Variants of a minibinder against a NifU N-terminal domain protein

The target is the NIF system FeS cluster assembly NifU N-terminal domain-containing protein from Actinomycetota, or one domain of it.

Target sequence: MRLEQMYQEVILDHYKNPQHKGLRDPFDSEVHHVNPSCGDELTLRVRLSADGETVEDVSYEAVGCSISQASTSVMAEEIVGRPVAEAMVKLQEFEKMIVSRGQEEGDEDIIGDGVAFSGVAKYPARVKCALLGWKAFQAATAEALEEK

Starting binder sequence: SEERGRRRRAGAKKLFLLYAKYLEYLKKNREKYGKKFKTILKTMIEFMNNVFEQATADEDPDDTAELRFVYEAVVASAAAAL

Structure prediction before any mutation:
């Protein structure tokens, strides 16, 4: 199986079997993000530990292209249960790969299945699709920390 | 607004303090991370730089002094560990 086919299968699996999807209570912050270019719409909730150090839960509802939904699923799987600081490192590594126009492949040991999106970075129209969930998580977490 | 700017700076400060705590964990566990240790620290520094720039854009230097102090201390600590 070729590497690009393996990556496409990872993306499809996350699209068909999304991780952590479904809005849940309680939560600390909720954001609503859209990418009109692809018809993507995302509502995402973050719950942090009481001291703000750990991502206890990420929950979301999403409609849109397979890239945005699969990327959000990968993101949630990578960050739930992790320190907030670690989650932000993962976000930065993923974004660096996605905005690189294909020049950065990402580090699987840091972003896991997120490396499957390395090919998406070559397509400017899909960059925003891939980043939607990660940027929503960043915004929701920033808001949650402001309130702590 | 003045209130939103203050909240944004407070959130950024908390994040930098979380990074300081995470950095101490990484340093104590350096052998476990091997080559990844330096990659994680460089990514952390780059992210902190971006957060600091966003939180202080169009802000009076007097209003950002405390955030700058925390930011510089944590970045310096991370850089020293490289």
């Amino acid at each position: 199986m070729r590497l690009e086919q393996m990556y496409q299968e990872v993306i499809l699996d996350h699209y068909k079997n999304p991780q952590h999807k479904g809005l849940r209570d309680p939560f600390d912050s909720e954001v609503h993000h859209v990418n009109p270019s692809c018809g993507d719409e995302l509502t995402l909730r973050v719950r942090l530990s009481a001291d703000g150090e750990t991502v206890e839960d990420v929950s979301y509802e999403a409609v849109g292209c397979s890239i945005s939904q699969a990327s959000t699923s990968v993101m949630a799987e990578e960050i739930v249960g992790r320190p907030v600081a670690e989650a932000m490192v993962k976000l930065q590594e993923f974004e660096k790969m996605i905005v690189s126009r294909g020049q950065e492949e990402g580090d699987e040991d840091i972003i896991g299945d997120g490396v499957a999106f390395s090919g998406v970075a070559k397509y400017p129209a899909r960059v925003k699709c891939a980043l939607l969930g990660w940027k929503a998580f960043q915004a929701a977490t920033a808001e949650a920390l402001e309130e702590k | 607004s003045e209130e939103r700017g203050r909240r944004r700076r407070a959130g950024a400060k908390k994040l930098f303090l979380l990074y300081a705590k995470y950095l101490e964990y990484l340093k104590k566990n350096r052998e476990k991370y091997g080559k990844k240790f330096k990659t994680i620290l460089k990514t952390m520094i780059e992210f902190m730089n971006n957060v600091f720039e966003q939180a202080t854009a169009d802000e009076d230097p007097d209003d950002t002094a405390e955030l700058r102090f925390v930011y510089e201390a944590v970045v310096a600590s991370a850089a020293a560990a490289l």

All structures and outcomes described here come from computation, and none has been measured.

Problem: Should I expect R7N with F47E to leave binding to the target intact, or change it?

Solution: Change it, for the worse, the prediction says. Binder Arg7 forms salt bridges with target Glu146 and Glu147, which neutral Asn7 cannot keep. Binder Phe47 lies against target Met88, Gln92 and Gln138, whereas Glu47 loses Gln138 and puts a charge beside nonpolar Met88. Either change could be responsible, and the start remains the working design.

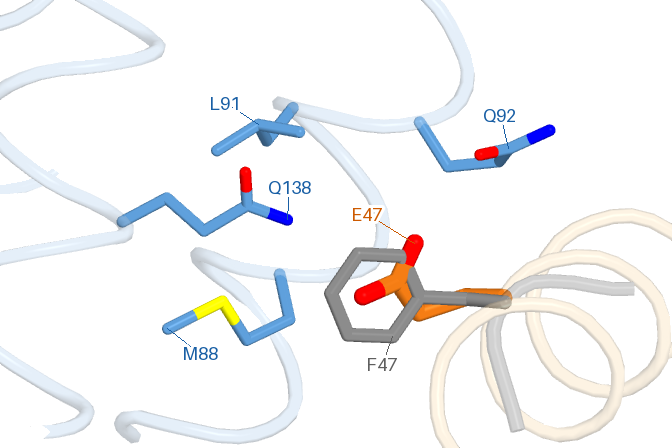
F47E beside target Met88, Leu91, Gln92 and Gln138, with the old side chain gray, the new one orange and target residues blue. The close-ups each come from a single predicted structure, whose polar contacts are dashed; the text counts only contacts that most of the models share.

Problem: Would the binder bind better or worse after T43L?

Solution: Far better, as modelled. On the binder's second helix, Thr43 rests on target Val89 and Gln92. Leu43 keeps both and reaches Glu93, while binder Leu18 and Tyr19 gain contact with target Leu145 and Met88, respectively. A larger nonpolar side chain probably covers this stretch of target helix more fully. This mutant becomes the working design.

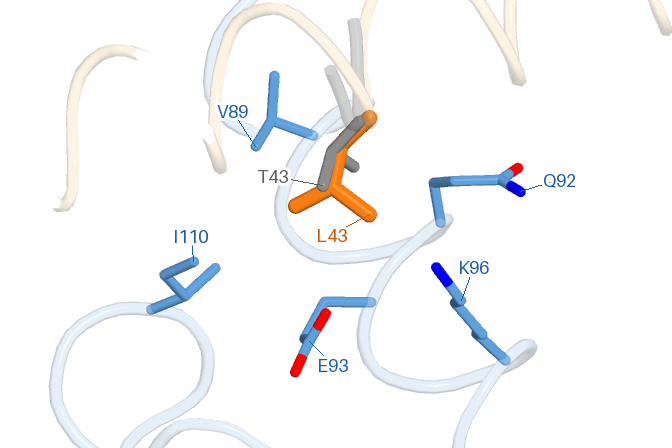
T43L among target Val89, Gln92, Glu93, Lys96 and Ile110.

Problem: Assuming the mutant with R8K and I40S were built, would it beat the working design at binding the target?

Solution: Probably not; it is predicted to fall far short. Binder Arg8 only grazes target Glu146, and Lys8 has no lasting partner. Binder Ile40 sits against target Val89, whereas Ser40 makes a backbone hydrogen bond to target Gln92, with the whole binder docked differently. Losing a nonpolar anchor is the likelier cause, though neither change is tested alone.

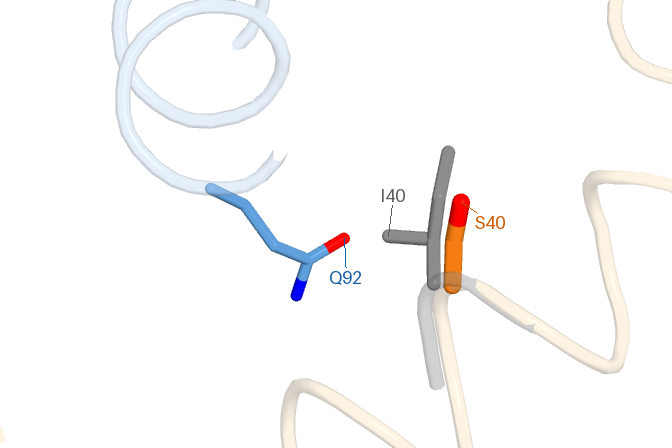
I40S near target Gln92, with the old binder laid onto the new pose.

Problem: Should I expect T39K with A78I to preserve binding, or alter it?

Solution: Alter it, for the better, by prediction. Binder Thr39 hardly reaches target Ile110, but Lys39 lies along it and forms salt bridges with target Glu93 and Asp107. A long, positive side chain seems suited to this acidic patch. Binder position 78, on the third helix, has no consistent target contact either way, although an indirect contribution is possible. Both changes enter the working design.

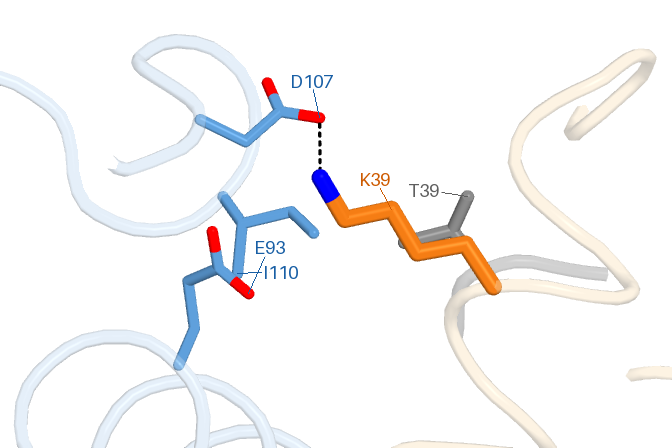
T39K with target Glu93, Asp107 and Ile110.

Problem: Would binding be better or worse after E46S and V51S?

Solution: Worse, according to the computation. Binder Glu46 touches target Gln92 and pairs with the charge of target Lys96; short, neutral Ser46 keeps only Gln92. Binder position 51 just brushes target Gln138 as either valine or serine. The missing salt bridge is a plausible cause, but V51S may share the blame.

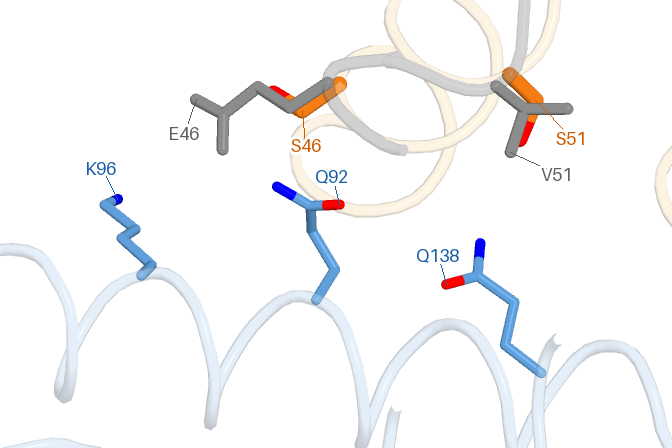
E46S and V51S with target Gln92, Lys96 and Gln138.

Problem: If a mutant with E2R and S77A were built, would it outdo the working design?

Solution: Probably not; their predicted binding is about even. Binder positions 2 and 77, on the first and third helices, hold no lasting contact with the target before or after. That may be why even a charge reversal passes unnoticed. Neither change is kept.

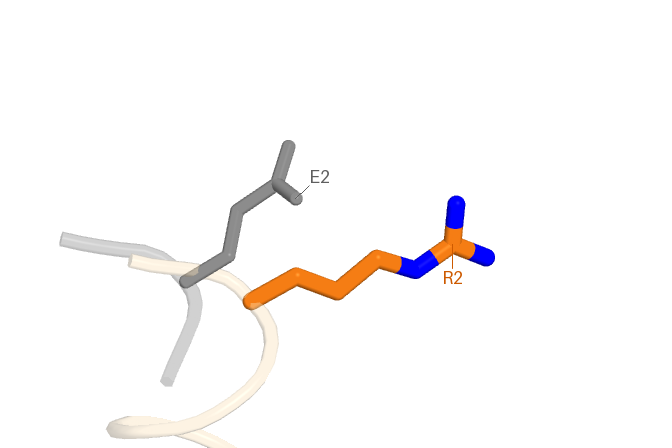
E2R, with no target residue close enough to be drawn.

Problem: Should I expect I40F with L43F to leave binding intact, or change it?

Solution: Change it, and much for the worse, as predicted. Binder position 40 leaves target Val89 for Glu86 and Ile110, while binder position 43 trades target Gln92 for Ile110. Contacts also shift along the first helix, where binder Leu15 loses target Met88. Two rigid rings may be too bulky for the space that isoleucine and leucine fill, but their separate effects are unknown.

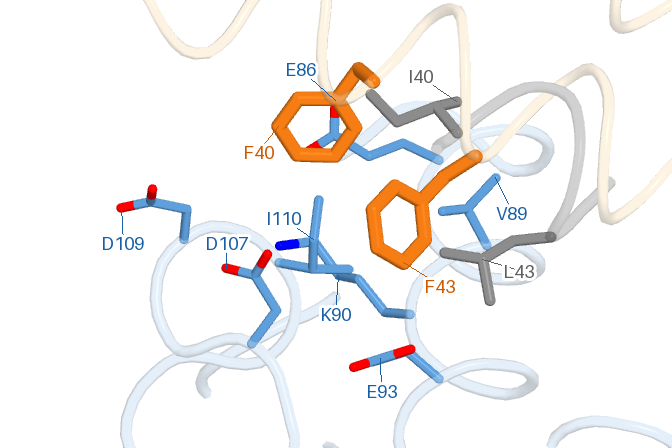
I40F and L43F among target Glu86, Val89, Glu93 and Ile110.

Problem: Would the binder hold the target better or worse after K36Y?

Solution: Worse, the modelling suggests. Binder Lys36 forms salt bridges with Asp107 and Asp109 of the target. Tyr36 touches both and hydrogen-bonds to Asp109, but carries no charge, and some packing elsewhere disappears. These aspartates appear to prefer a positive partner to a neutral ring.

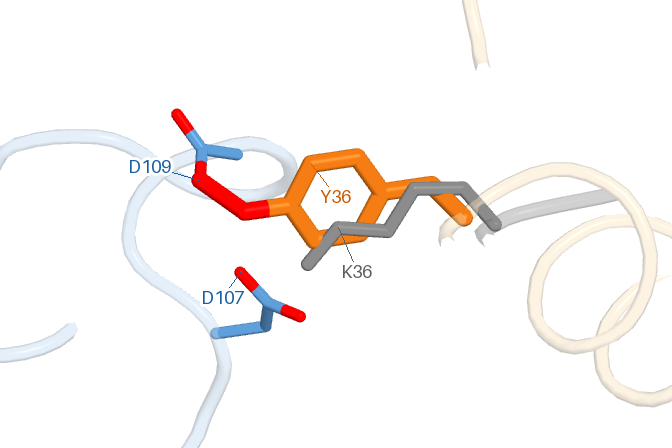
K36Y beside target Asp107 and Asp109.

Problem: Assuming K14R and L15Y were made together, would that mutant beat the working design?

Solution: Probably not; its computed binding falls far short. Binder Arg14 hydrogen-bonds to the target backbone at Asp51 instead of Lys148. Binder Tyr15 keeps leucine's contacts with target Met88 and Leu145 and adds Gln138, Thr141 and Ala142. However, binder Tyr19, Met44 and Phe47 lose target Met88, Val89 and Leu91, respectively. The larger side chains may gain local contacts by disturbing the central packing.

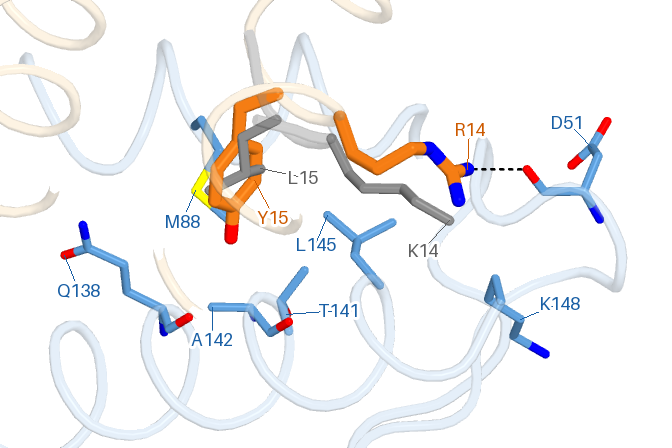
K14R and L15Y with target Asp51, Met88, Gln138, Ala142, Leu145 and Lys148.

Problem: Should I expect K14I to leave binding to the target intact, or change it?

Solution: Leave it about intact, in the prediction. Binder Lys14 leans on target Leu145 and hydrogen-bonds to the backbone of target Lys148, while Ile14 only skims them. Other contacts come and go, so the lysine's interactions seem either minor or compensated. The working design keeps Lys14.

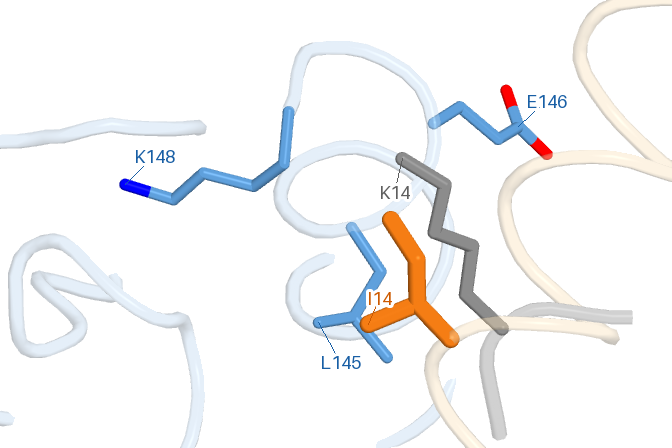
K14I near target Leu145, Glu146 and Lys148.

Problem: Would the binder bind better or worse after N50Q?

Solution: Neither; it is expected to be similar. Binder Asn50 hydrogen-bonds to target Gln92, and the longer Gln50 scarcely meets that residue. The bond probably adds little, as is common when water can replace a polar partner. Asn50 stays.

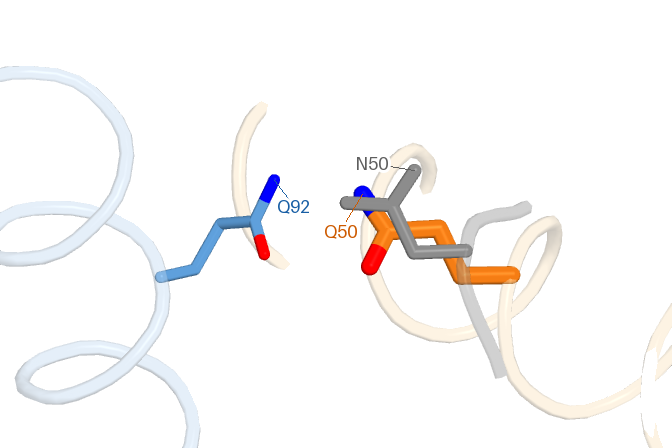
N50Q beside target Gln92.

Problem: If the K39H mutant were built, would it bind more tightly than the working design?

Solution: Probably not; they are modelled as roughly even. Binder His39 replaces lysine's salt bridges to target Glu93 and Asp107, and its contact with target Ile110, with a hydrogen bond to Glu93. A polar link to that glutamate may be enough, which cautions against crediting the earlier T39K and A78I gain to charge alone. Lys39 is retained.

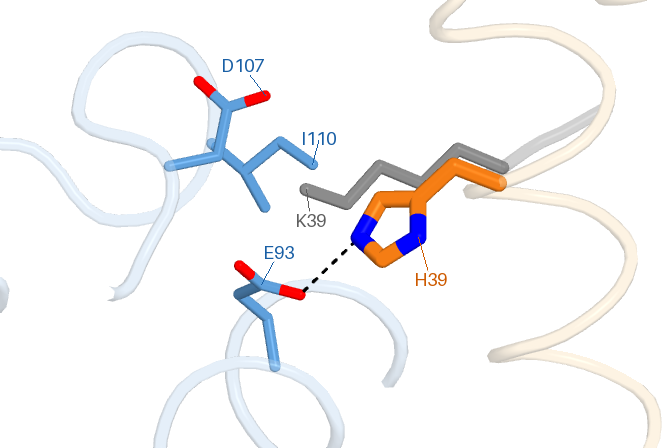
K39H with target Glu93, Asp107 and Ile110.

Problem: Should I expect L18R to preserve binding, or alter it?

Solution: Alter it, for the worse, as computed. Binder Leu18 nestles against target Glu53, Val84 and Leu145. Arg18 gains a salt bridge to Glu53 and hydrogen bonds to the target backbone at Asp51 and Gly52, but gives up Val84. The new polar bonds apparently do not make up for leucine's nonpolar fit.

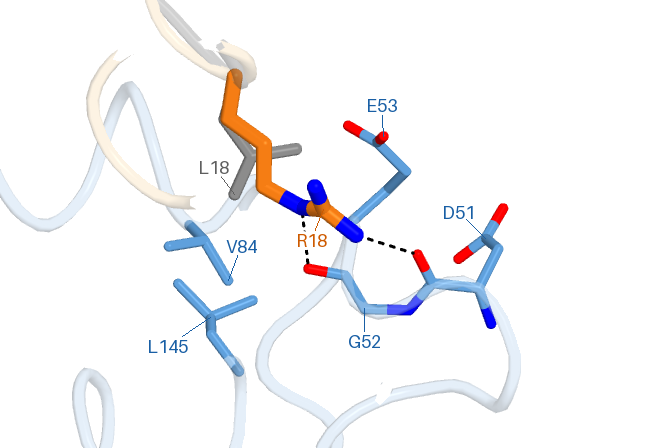
L18R among target Asp51, Gly52, Glu53, Val84 and Leu145.

Problem: Would binding be better or worse after L43E?

Solution: Worse, going by the prediction. Binder Glu43 finds a salt bridge to target Lys96 and makes a backbone hydrogen bond to target Gln92. It also loses leucine's packing along target Val89, Gln92 and Glu93, and brings its negative charge close to that glutamate. Repulsion and poorer nonpolar cover probably outweigh the gains.

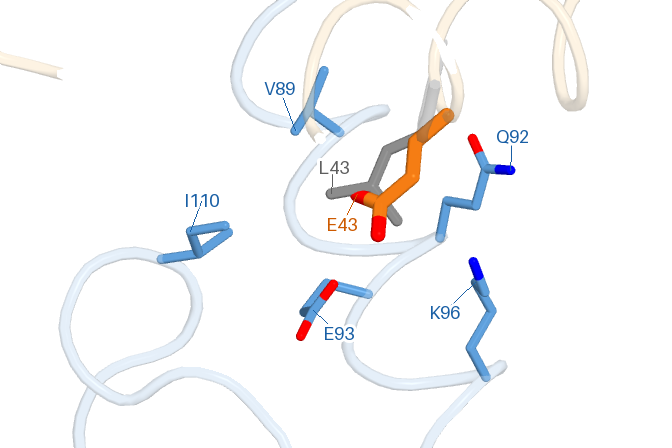
L43E with target Val89, Gln92, Glu93 and Lys96.

Problem: Assuming the Y19M mutant were built, would it beat the working design at binding the target?

Solution: Most likely, yes; predicted binding improves. Binder Met19 touches target Ala85 and Met88 just as Tyr19 does, and binder Met44 loses target Val89, so the contacts do not explain the gain. A flexible nonpolar side chain may simply settle more easily here. Y19M joins the working design.

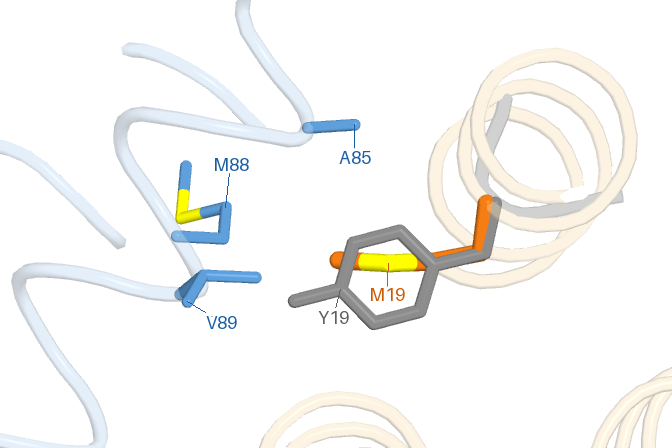
Y19M beside target Ala85, Met88 and Val89.

Problem: Should I expect Y22W to leave binding intact, or change it?

Solution: Leave it much as it is, in the model. Binder Tyr22 covers target Ala85 and Glu86, and Trp22 extends that cover to Pro83 and Val89. Meanwhile, binder Met44 regains target Val89 and binder Phe47 loses target Leu91. The gains and losses may cancel, and Tyr22 stays.

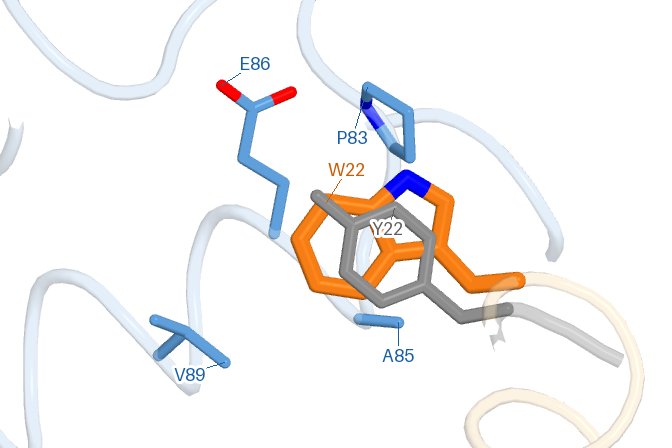
Y22W with target Pro83, Ala85, Glu86 and Val89.

Problem: Would the binder bind better or worse after L18I?

Solution: Neither; the two are predicted to be similar. Binder Ile18 keeps target Leu145 and exchanges Glu53 and Val84 for Ala85, while binder Met19 loses target Met88. Taken with L18R, this suggests that nonpolar character matters more here than exact branching. Leu18 is kept.

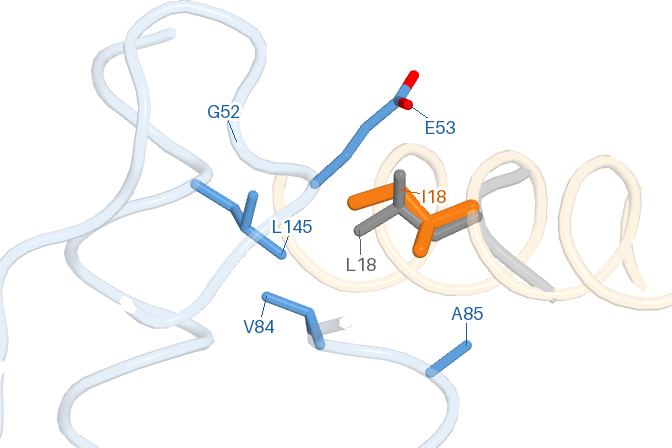
L18I among target Glu53, Val84, Ala85 and Leu145.

The best design of the series carries Y19M, T39K, T43L and A78I. It is predicted to bind far better than the start, and its interface is modelled with confidence.

Final binder sequence: SEERGRRRRAGAKKLFLLMAKYLEYLKKNREKYGKKFKKILKLMIEFMNNVFEQATADEDPDDTAELRFVYEAVVASIAAAL

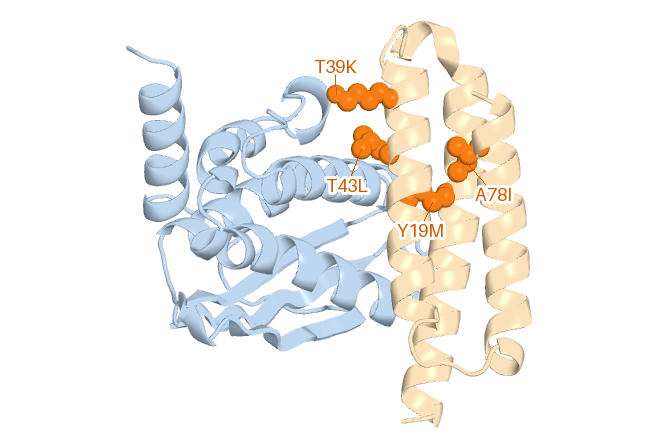
The whole final complex, with the target pale blue, the binder pale orange and the side chains that differ from the start as orange spheres.

The predictions favor a binder whose first two helices lay nonpolar side chains along the target helix from Val84 to Glu93 and against nearby Leu145. Leucine at binder position 43 has the clearest support, followed by methionine at 19, while 18 accepts leucine or isoleucine. Binder Leu15, Ile40 and Phe47 complete this surface, though the evidence for each comes from paired changes.

Around that center, the predictions favor complementary polar groups: binder Lys36 for target Asp107 and Asp109, lysine or histidine at binder position 39 for target Glu93, and probably binder Glu46 for target Lys96. Binder positions 14, 22 and 50 allow some latitude. The predictions argue against putting charges in the nonpolar center or removing the charge at 36 and, less directly, against serine at 40 or aromatic bulk at 15, 40 and 43, even where these create new contacts.